Client: The target is tubulin-specific chaperone A from Saccharomycetales: MPPSTLEIKVNAIKRLTKERGIYAQEVKDQQAQVQALKDQDADVYEIKKQEEVLEEGQRMIPELEDKIATHRQALKEYLETYSGDEDVTEAKELVA
The starting minibinder is: SEVRREFERLLKKAEKIFGEPGRAAFERIRAIVEIALEGEEDPGELMDEPAMPFDPDNDDQINLLVEFRKAFRALGRELERRRRALHQ

Predicted complex (target, then binder):
């Protein structure tokens, strides 16, 4: 069965939110990794490389937040004229 | 290249998780992303609405999407590096 427009919009927000959570955890882990390397007096070049990886992950978080905000606004507008019979409880919670 | 090898690994993983229709869908997205990145578009937007059903409560599916997003951004950086080298 193909998903409905409501399901597509809800699932996109849920997916992006879970992606953001995974990236946020990876940033925390990478921060700990960088600190561990500094505590071990690791080579400055190795520390620099790991800091670049960390910065990349940090940039992903605001990009995902922007995408989530865009999808939430689209869902909010979709619900304003929704006249179907699907359960909209979860969708309304996502845009509250 | 290392970026292309990562995409091939991820495509095999997509086939395991979603079957052949899933692998084909992600391969199509990769091809479109490669063309679009010559025009400097953000490939992350192409991943926001996958062409196939997925379950956002399935961690294997979500983790795969995260890996693909990282791979698409790595491809974009490689293409930008090549473009800058051509403008030397």
């Amino acid at each position: 069965m193909p998903p409905s427009t409501l399901e597509i919009k809800v699932n996109a927000i849920k997916r992006l939110t879970k992606e953001r959570g995974i990236y946020a955890q990876e940033v925390k882990d990478q921060q700990a990794q960088v600190q561990a390397l500094k505590d071990q007096d690791a080579d400055v070049y190795e520390i620099k490389k790991q800091e670049e990886v960390l910065e990349e992950g940090q940039r992903m978080i605001p990009e995902l937040e922007d995408k989530i905000a865009t999808h939430r606004q689209a869902l909010k507008e979709y619900l304003e004229t929704y006249s179907g019979d699907e359960d909209v409880t979860e969708a309304k919670e996502l845009v509250a | 290249s290392e970026v292309r090898r990562e995409f091939e690994r991820l495509l095999k993983k997509a086939e395991k998780i979603f079957g052949e229709p899933g692998r084909a869908a992600f391969e199509r997205i990769r091809a479109i992303v490669e063309i679009a990145l010559e025009g400097e578009e953000d490939p992350g937007e192409l991943m926001d609405e996958p062409a196939m059903p997925f379950d956002p409560d399935n961690d294997d599916q979500i983790n795969l999407l995260v890996e693909f997003r990282k791979a698409f951004r790595a491809l974009g950086r490689e293409l930008e590096r090549r473009r800058r080298a051509l403008h030397q």

Consultant: Every structure and binding effect here is a model's prediction, with no assay behind it.

Client: Does the binder's Ala25 to Asp mutant retain less affinity than the starting design?

Consultant: No, it is predicted to hold more, and becomes the current lead. Neither side chain at this helix 2 position keeps in contact with the target. Binder Met47 and Pro50 lose contacts with target Arg15, which doesn't explain the gain.

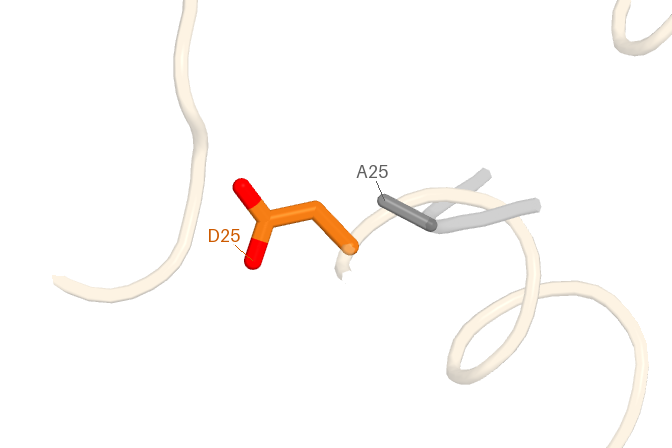
Binder Ala25 to Asp, with the old side chain gray and the new orange; target residues, blue in the close-ups, are too distant to appear. Dashes in these pictures mark polar contacts in a single prediction; the text follows the consensus of the predictions, so the two can differ.

Client: How would you describe the impact of Phe54 to Leu on binding?

Consultant: Negative, most likely. Both side chains at this loop position rest against target Arg15, and the mutant adds a salt bridge from binder Glu49 to that arginine. Even so, a flat aromatic ring may suit the arginine better than branched leucine.

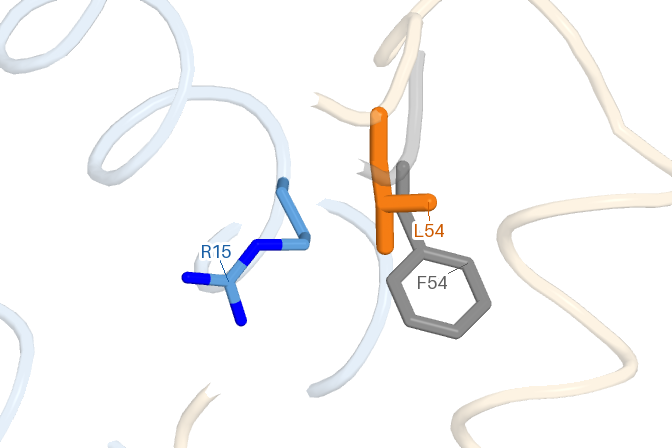
Phe54 to Leu, beside target Arg15.

Client: Gain, loss or no change from Pro56 to Tyr?

Consultant: A large predicted loss. This loop proline nestles against target Asn11, Lys14 and Arg15, while its backbone hydrogen-bonds to Lys18. The mutant cannot be placed reliably on the target. Bulky tyrosine probably spoils both the close fit and the loop shape that proline sets.

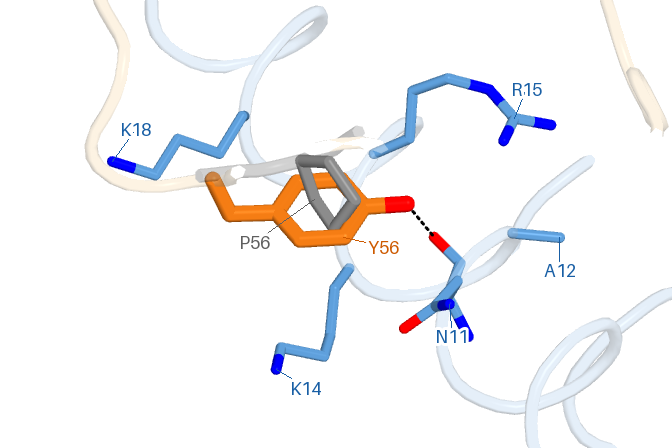
Pro56 to Tyr, with target Asn11, Lys14, Arg15 and Lys18.

Client: Is Arg69 to Met something I'd regret ordering, binding-wise?

Consultant: Probably; predicted binding gets much worse. Arg69, on helix 4, forms a salt bridge with target Glu19 and lies along Met60 and Leu64, though near the like-charged Lys67. Methionine keeps the hydrophobic contacts and reaches target Tyr23, but cannot pair with Glu19, and binder Arg73 loses its bridge to target Glu63. Hydrophobic contact alone seems insufficient here.

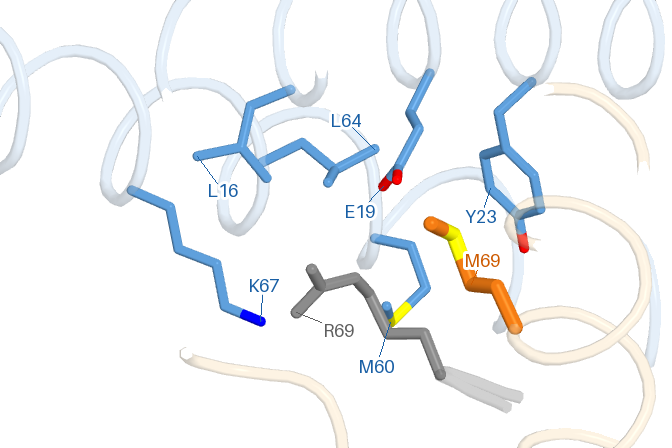
Arg69 to Met, with target Glu19, Tyr23, Met60 and Leu64.

Client: Is the Phe54 to Asn mutant predicted to improve on the current lead?

Consultant: No, it is a step backward. Asparagine still touches target Arg15 and adds a hydrogen bond to it. Since leucine also falls short, the ring may supply something neither smaller side chain does, perhaps support for the loop.

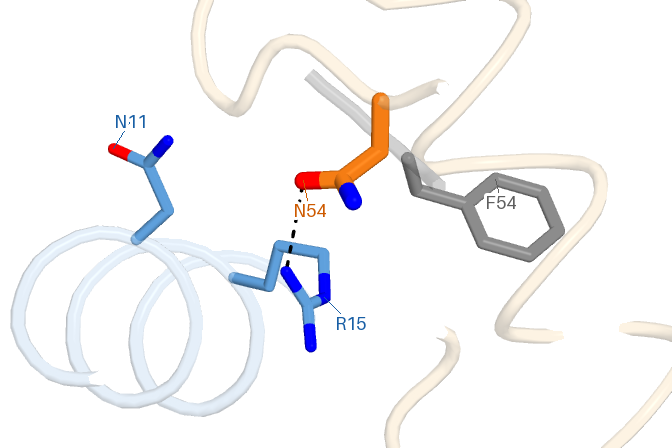
Phe54 to Asn, near target Asn11 and Arg15.

Client: Does the Arg69 to Asp mutant retain less affinity than the current lead?

Consultant: Yes, it is predicted to retain less. Aspartate hydrogen-bonds to target Tyr23, but gives up Met60 and Leu64 and puts a negative charge beside Glu19. Losing the salt bridge plausibly hurts both this mutant and the methionine one, though the contacts don't explain why aspartate costs less.

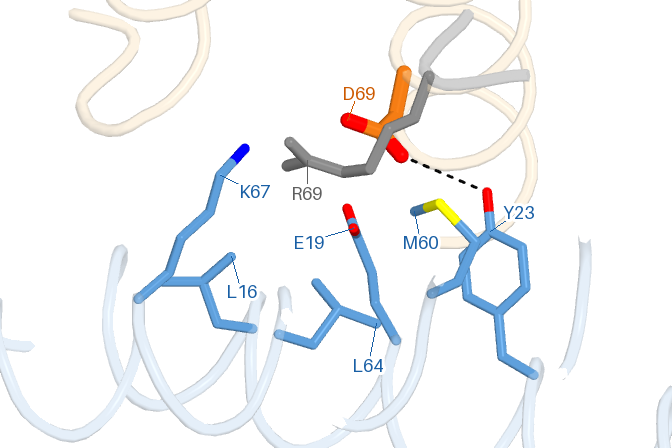
Arg69 to Asp, with target Glu19, Tyr23, Met60 and Leu64.

Client: What is the impact of Arg73 to Ser on binding?

Consultant: Strongly positive, most likely, and this becomes the current lead. On helix 4, Arg73 bridges to target Glu56 and Glu63 and leans on Met60, but sits close to the positive Arg59. Serine only grazes Met60. Elsewhere, binder Asp57 gains a salt bridge to target Lys14, and binder Phe54's side chain leaves target Arg15. Relief from repulsion or crowding may outweigh the lost bridges.

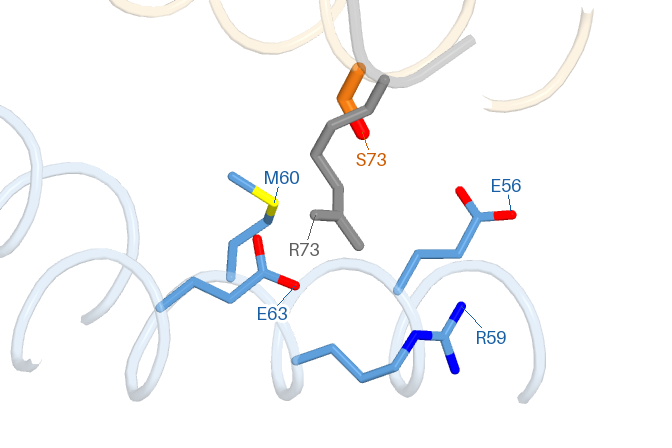
Arg73 to Ser, with target Glu56, Arg59, Met60 and Glu63.

Client: Gain, loss or no change from Ile62 to Val?

Consultant: A large loss, by prediction. Ile62, on helix 4, sits against target Arg15 and Lys18, whose long stems offer hydrophobic surface. With valine, the model finds no trustworthy arrangement of the complex. Valine is just one carbon smaller, suggesting that this spot needs filling precisely.

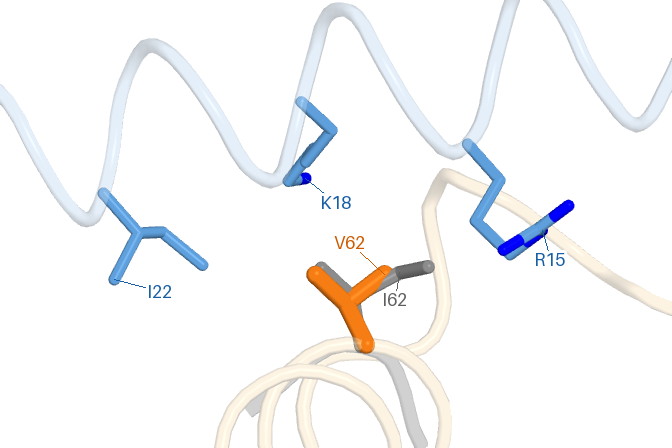
Ile62 to Val, with target Arg15, Lys18 and Ile22.

Client: Would I regret ordering the binder's Lys12 to Glu?

Consultant: Probably; computed binding drops sharply. Neither side chain at this helix 1 position engages the target. Yet binder Phe54 loses a backbone hydrogen bond to target Arg15, Pro56 leaves that arginine, and Asp57 loses target Lys14. Binder Arg69 also comes near the like-charged Arg15. Any effect seems indirect, and the contacts don't reveal its route.

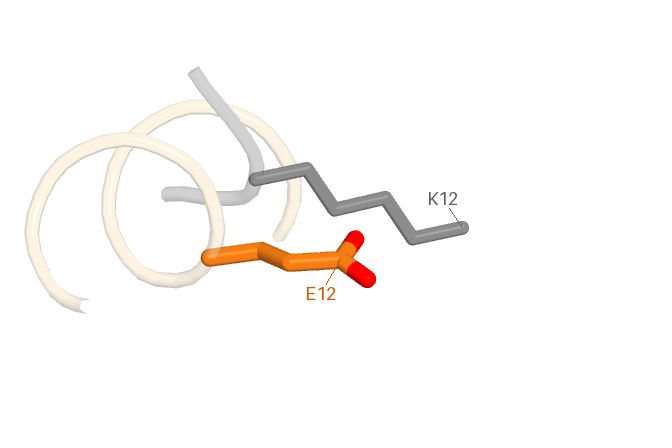
Binder Lys12 to Glu, with no target residue close enough to draw.

Client: Would you expect Met52 to Phe to improve on the current lead?

Consultant: No, the prediction is a big step backward. Met52, on helix 3, hydrogen-bonds through its backbone to target Arg15. Phenylalanine has no lasting target contact, although binder Ser73 gains a hydrogen bond to target Glu56. The rigid ring may shift the backbone where flexible methionine fits.

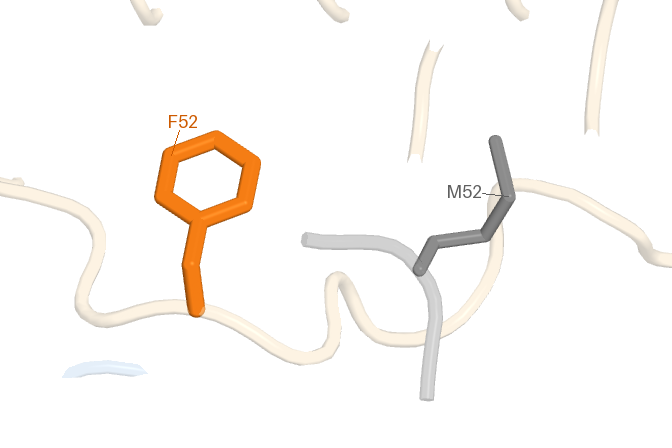
Met52 to Phe, with the old binder overlaid on the new pose and no target residue near enough to draw.

Client: Does the Pro50 to Leu mutant retain less affinity than the current lead?

Consultant: Yes, far less is predicted. Pro50, on helix 3, makes a backbone hydrogen bond to target Arg15, whereas leucine just presses against it. New contacts form with target Ile8, Asn11 and His71, but binder Phe54 loses its backbone bond to Arg15, and Pro56 leaves target Asn11 and Lys14. Leucine's bulk may push the loop out of place.

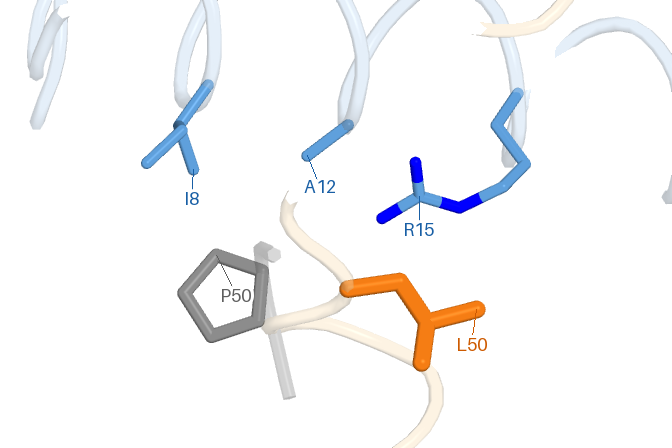
Pro50 to Leu, with target Ile8, Ala12 and Arg15.

Client: How would you describe the impact of Arg77 to Lys?

Consultant: Strongly negative, most likely. Both residues form a salt bridge from helix 4 to target Glu56, but lysine also comes near the positive Arg59. Arginine's longer reach and broader charged tip may suit this spot, though the contacts hardly account for so large a drop.

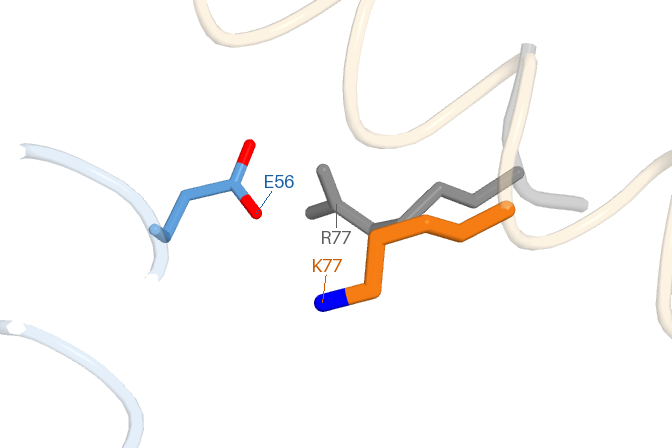
Arg77 to Lys, beside target Glu56.

Client: Gain, loss or no change from Arg69 to Ser?

Consultant: A large modelled loss, with no dependable placement on the target. Serine has neither the charge to pair with target Glu19 nor the length to cover Met60 and Leu64. Together with methionine and aspartate, it suggests that this position needs both.

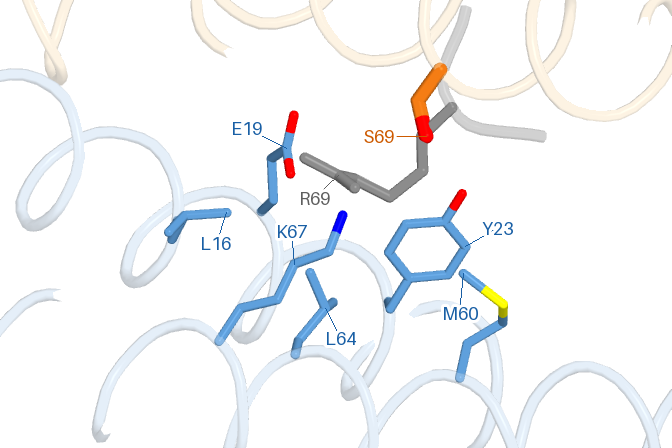
Arg69 to Ser, with target Glu19, Met60, Leu64 and Lys67.

Client: Is Pro50 to Ala a replacement I'd regret ordering?

Consultant: No, it improves predicted binding and becomes the current lead. Alanine drops proline's backbone bond to target Arg15, but binder Ala51 makes one instead. Binder Met52 now meets target Ile8, while binder Asp48 sits less snugly against target Lys67. A small side chain may let helix 3 settle in a way that leucine prevents.

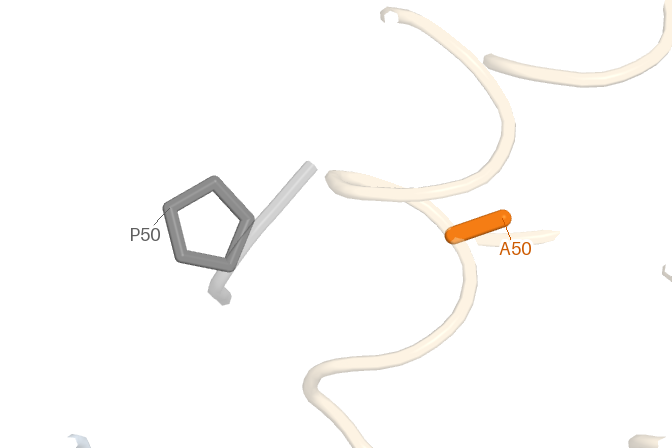
Pro50 to Ala, with the old binder overlaid on the new pose and no target residue near enough to draw.

Client: Is the Asp57 to Asn mutant predicted to beat the current lead?

Consultant: No, they are roughly equal, so the aspartate stays. From the loop, it forms salt bridges with target Lys14 and Lys18, while neutral asparagine merely brushes Lys14. Those bridges may be worth little because water competes for the charges.

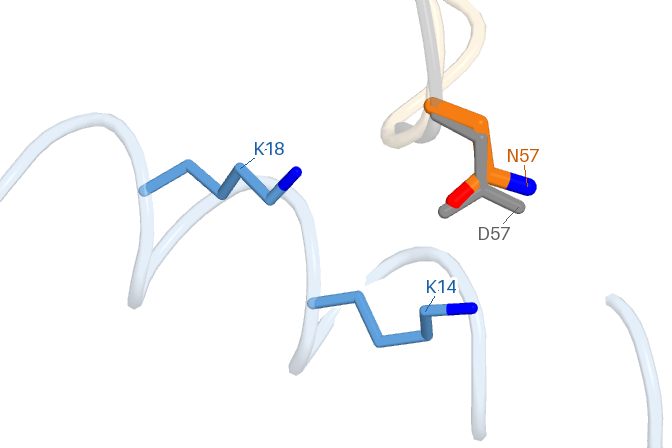
Asp57 to Asn, with target Lys14 and Lys18.

Client: Does the Arg28 to Met mutant retain less affinity than the current lead?

Consultant: No, it is expected to retain about the same and isn't kept. Neither residue at this helix 2 position has a persistent target contact, so the charge seems dispensable.

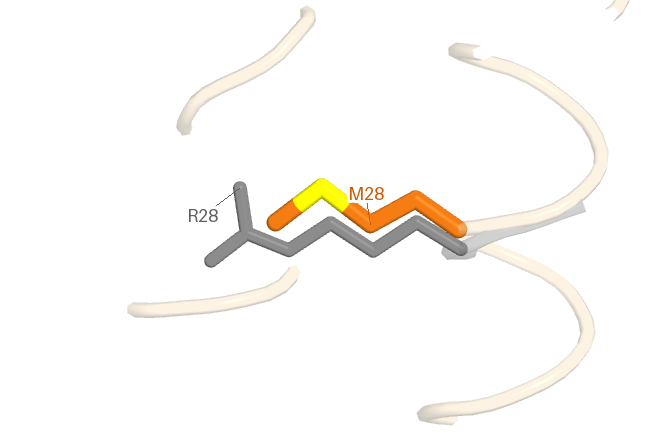
Arg28 to Met, with no target residue in drawing range.

Client: What is the impact of the binder's Lys12 to Glu, now that Ala50 is in place?

Consultant: Negligible, most likely, and the lysine stays. Again, neither side chain engages the target. The same replacement is very costly alongside Pro50, so its effect may depend on the rest of the binder, or the prediction may be unsteady here.

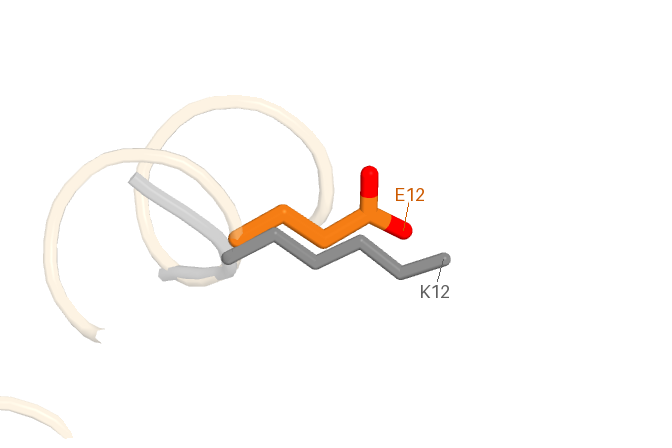
Binder Lys12 to Glu in the Ala50 design, with no target residue nearby.

Client: Gain, loss or no change from Asn58 to Asp?

Consultant: No real change is predicted, so it isn't adopted. Neither residue at this loop position holds on to the target, and the added charge apparently finds no partner there.

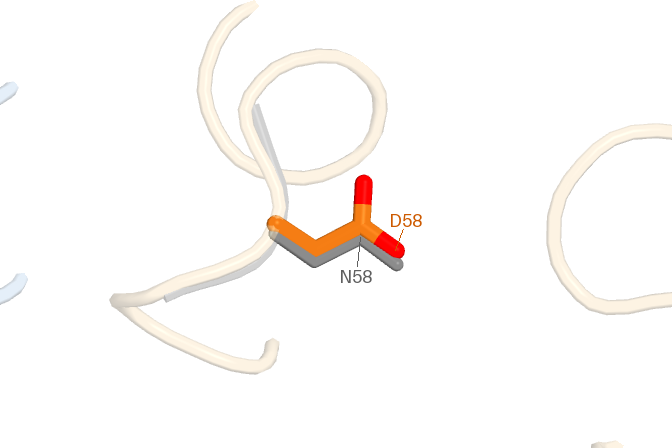
Asn58 to Asp, with no target residue close enough to show.

Client: Would I regret ordering Phe72 to Met?

Consultant: Not really; predicted binding is about unchanged, and the phenylalanine stays. Although this position is on helix 4, neither side chain makes regular contact with the target, and either hydrophobic residue seems acceptable.

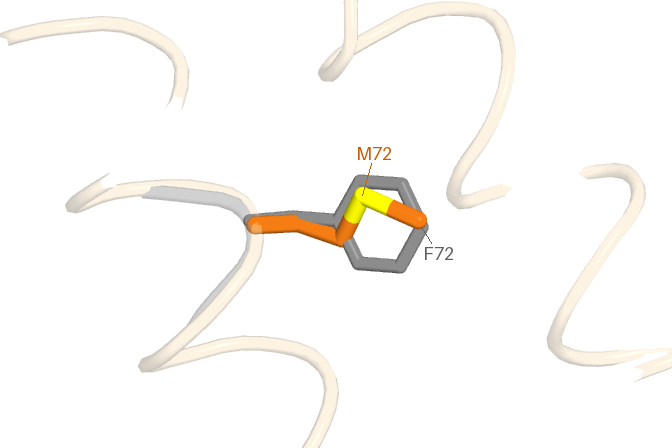
Phe72 to Met, with no target residue within drawing distance.

Client: Which design comes out best overall?

Consultant: The one carrying Ala25 to Asp, Arg73 to Ser and Pro50 to Ala. It is predicted to bind far better than the start, with a confidently modelled interface.
Its sequence is: SEVRREFERLLKKAEKIFGEPGRADFERIRAIVEIALEGEEDPGELMDEAAMPFDPDNDDQINLLVEFRKAFSALGRELERRRRALHQ

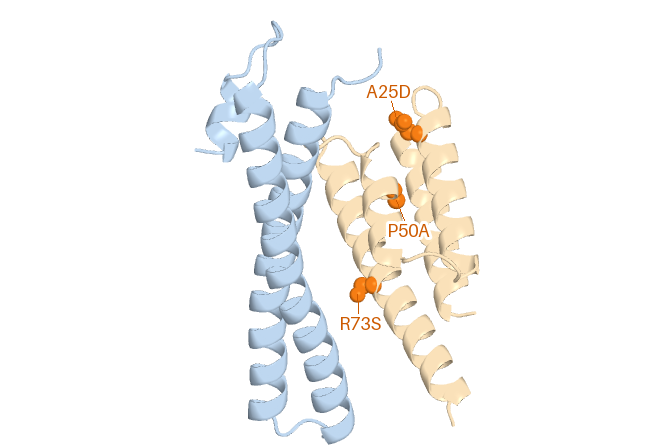
The final complex, with the target pale blue, the binder pale orange and the side chains that differ from the start as orange spheres.

Client: What does this target want from a binder?

Consultant: The predictions favor a close fit around target Arg15 and Lys18, with compact, rigid proline at binder position 56 and isoleucine at 62. Phenylalanine is preferred at 54, flexible methionine at 52 and small alanine at 50, with the backbones of Ala51 and Phe54 hydrogen-bonding to Arg15.

Along helix 4, they favor arginine at 69, pairing with target Glu19 while covering Met60 and Leu64, arginine at 77 for target Glu56, and small serine at 73. Binder Leu65, Val66 and Lys70 complete that face across target Arg15, Glu19, Ile22, Tyr23 and Glu26, though their importance is untested. Away from the interface, Asp25 is favored for unclear reasons.

The predictions argue against extra bulk at 50, 52 or 56, trimming 62, and giving up arginine at 69 or 77. A salt bridge alone is no guarantee of value: those from Asp57 appear dispensable, and predicted binding is much better without Arg73.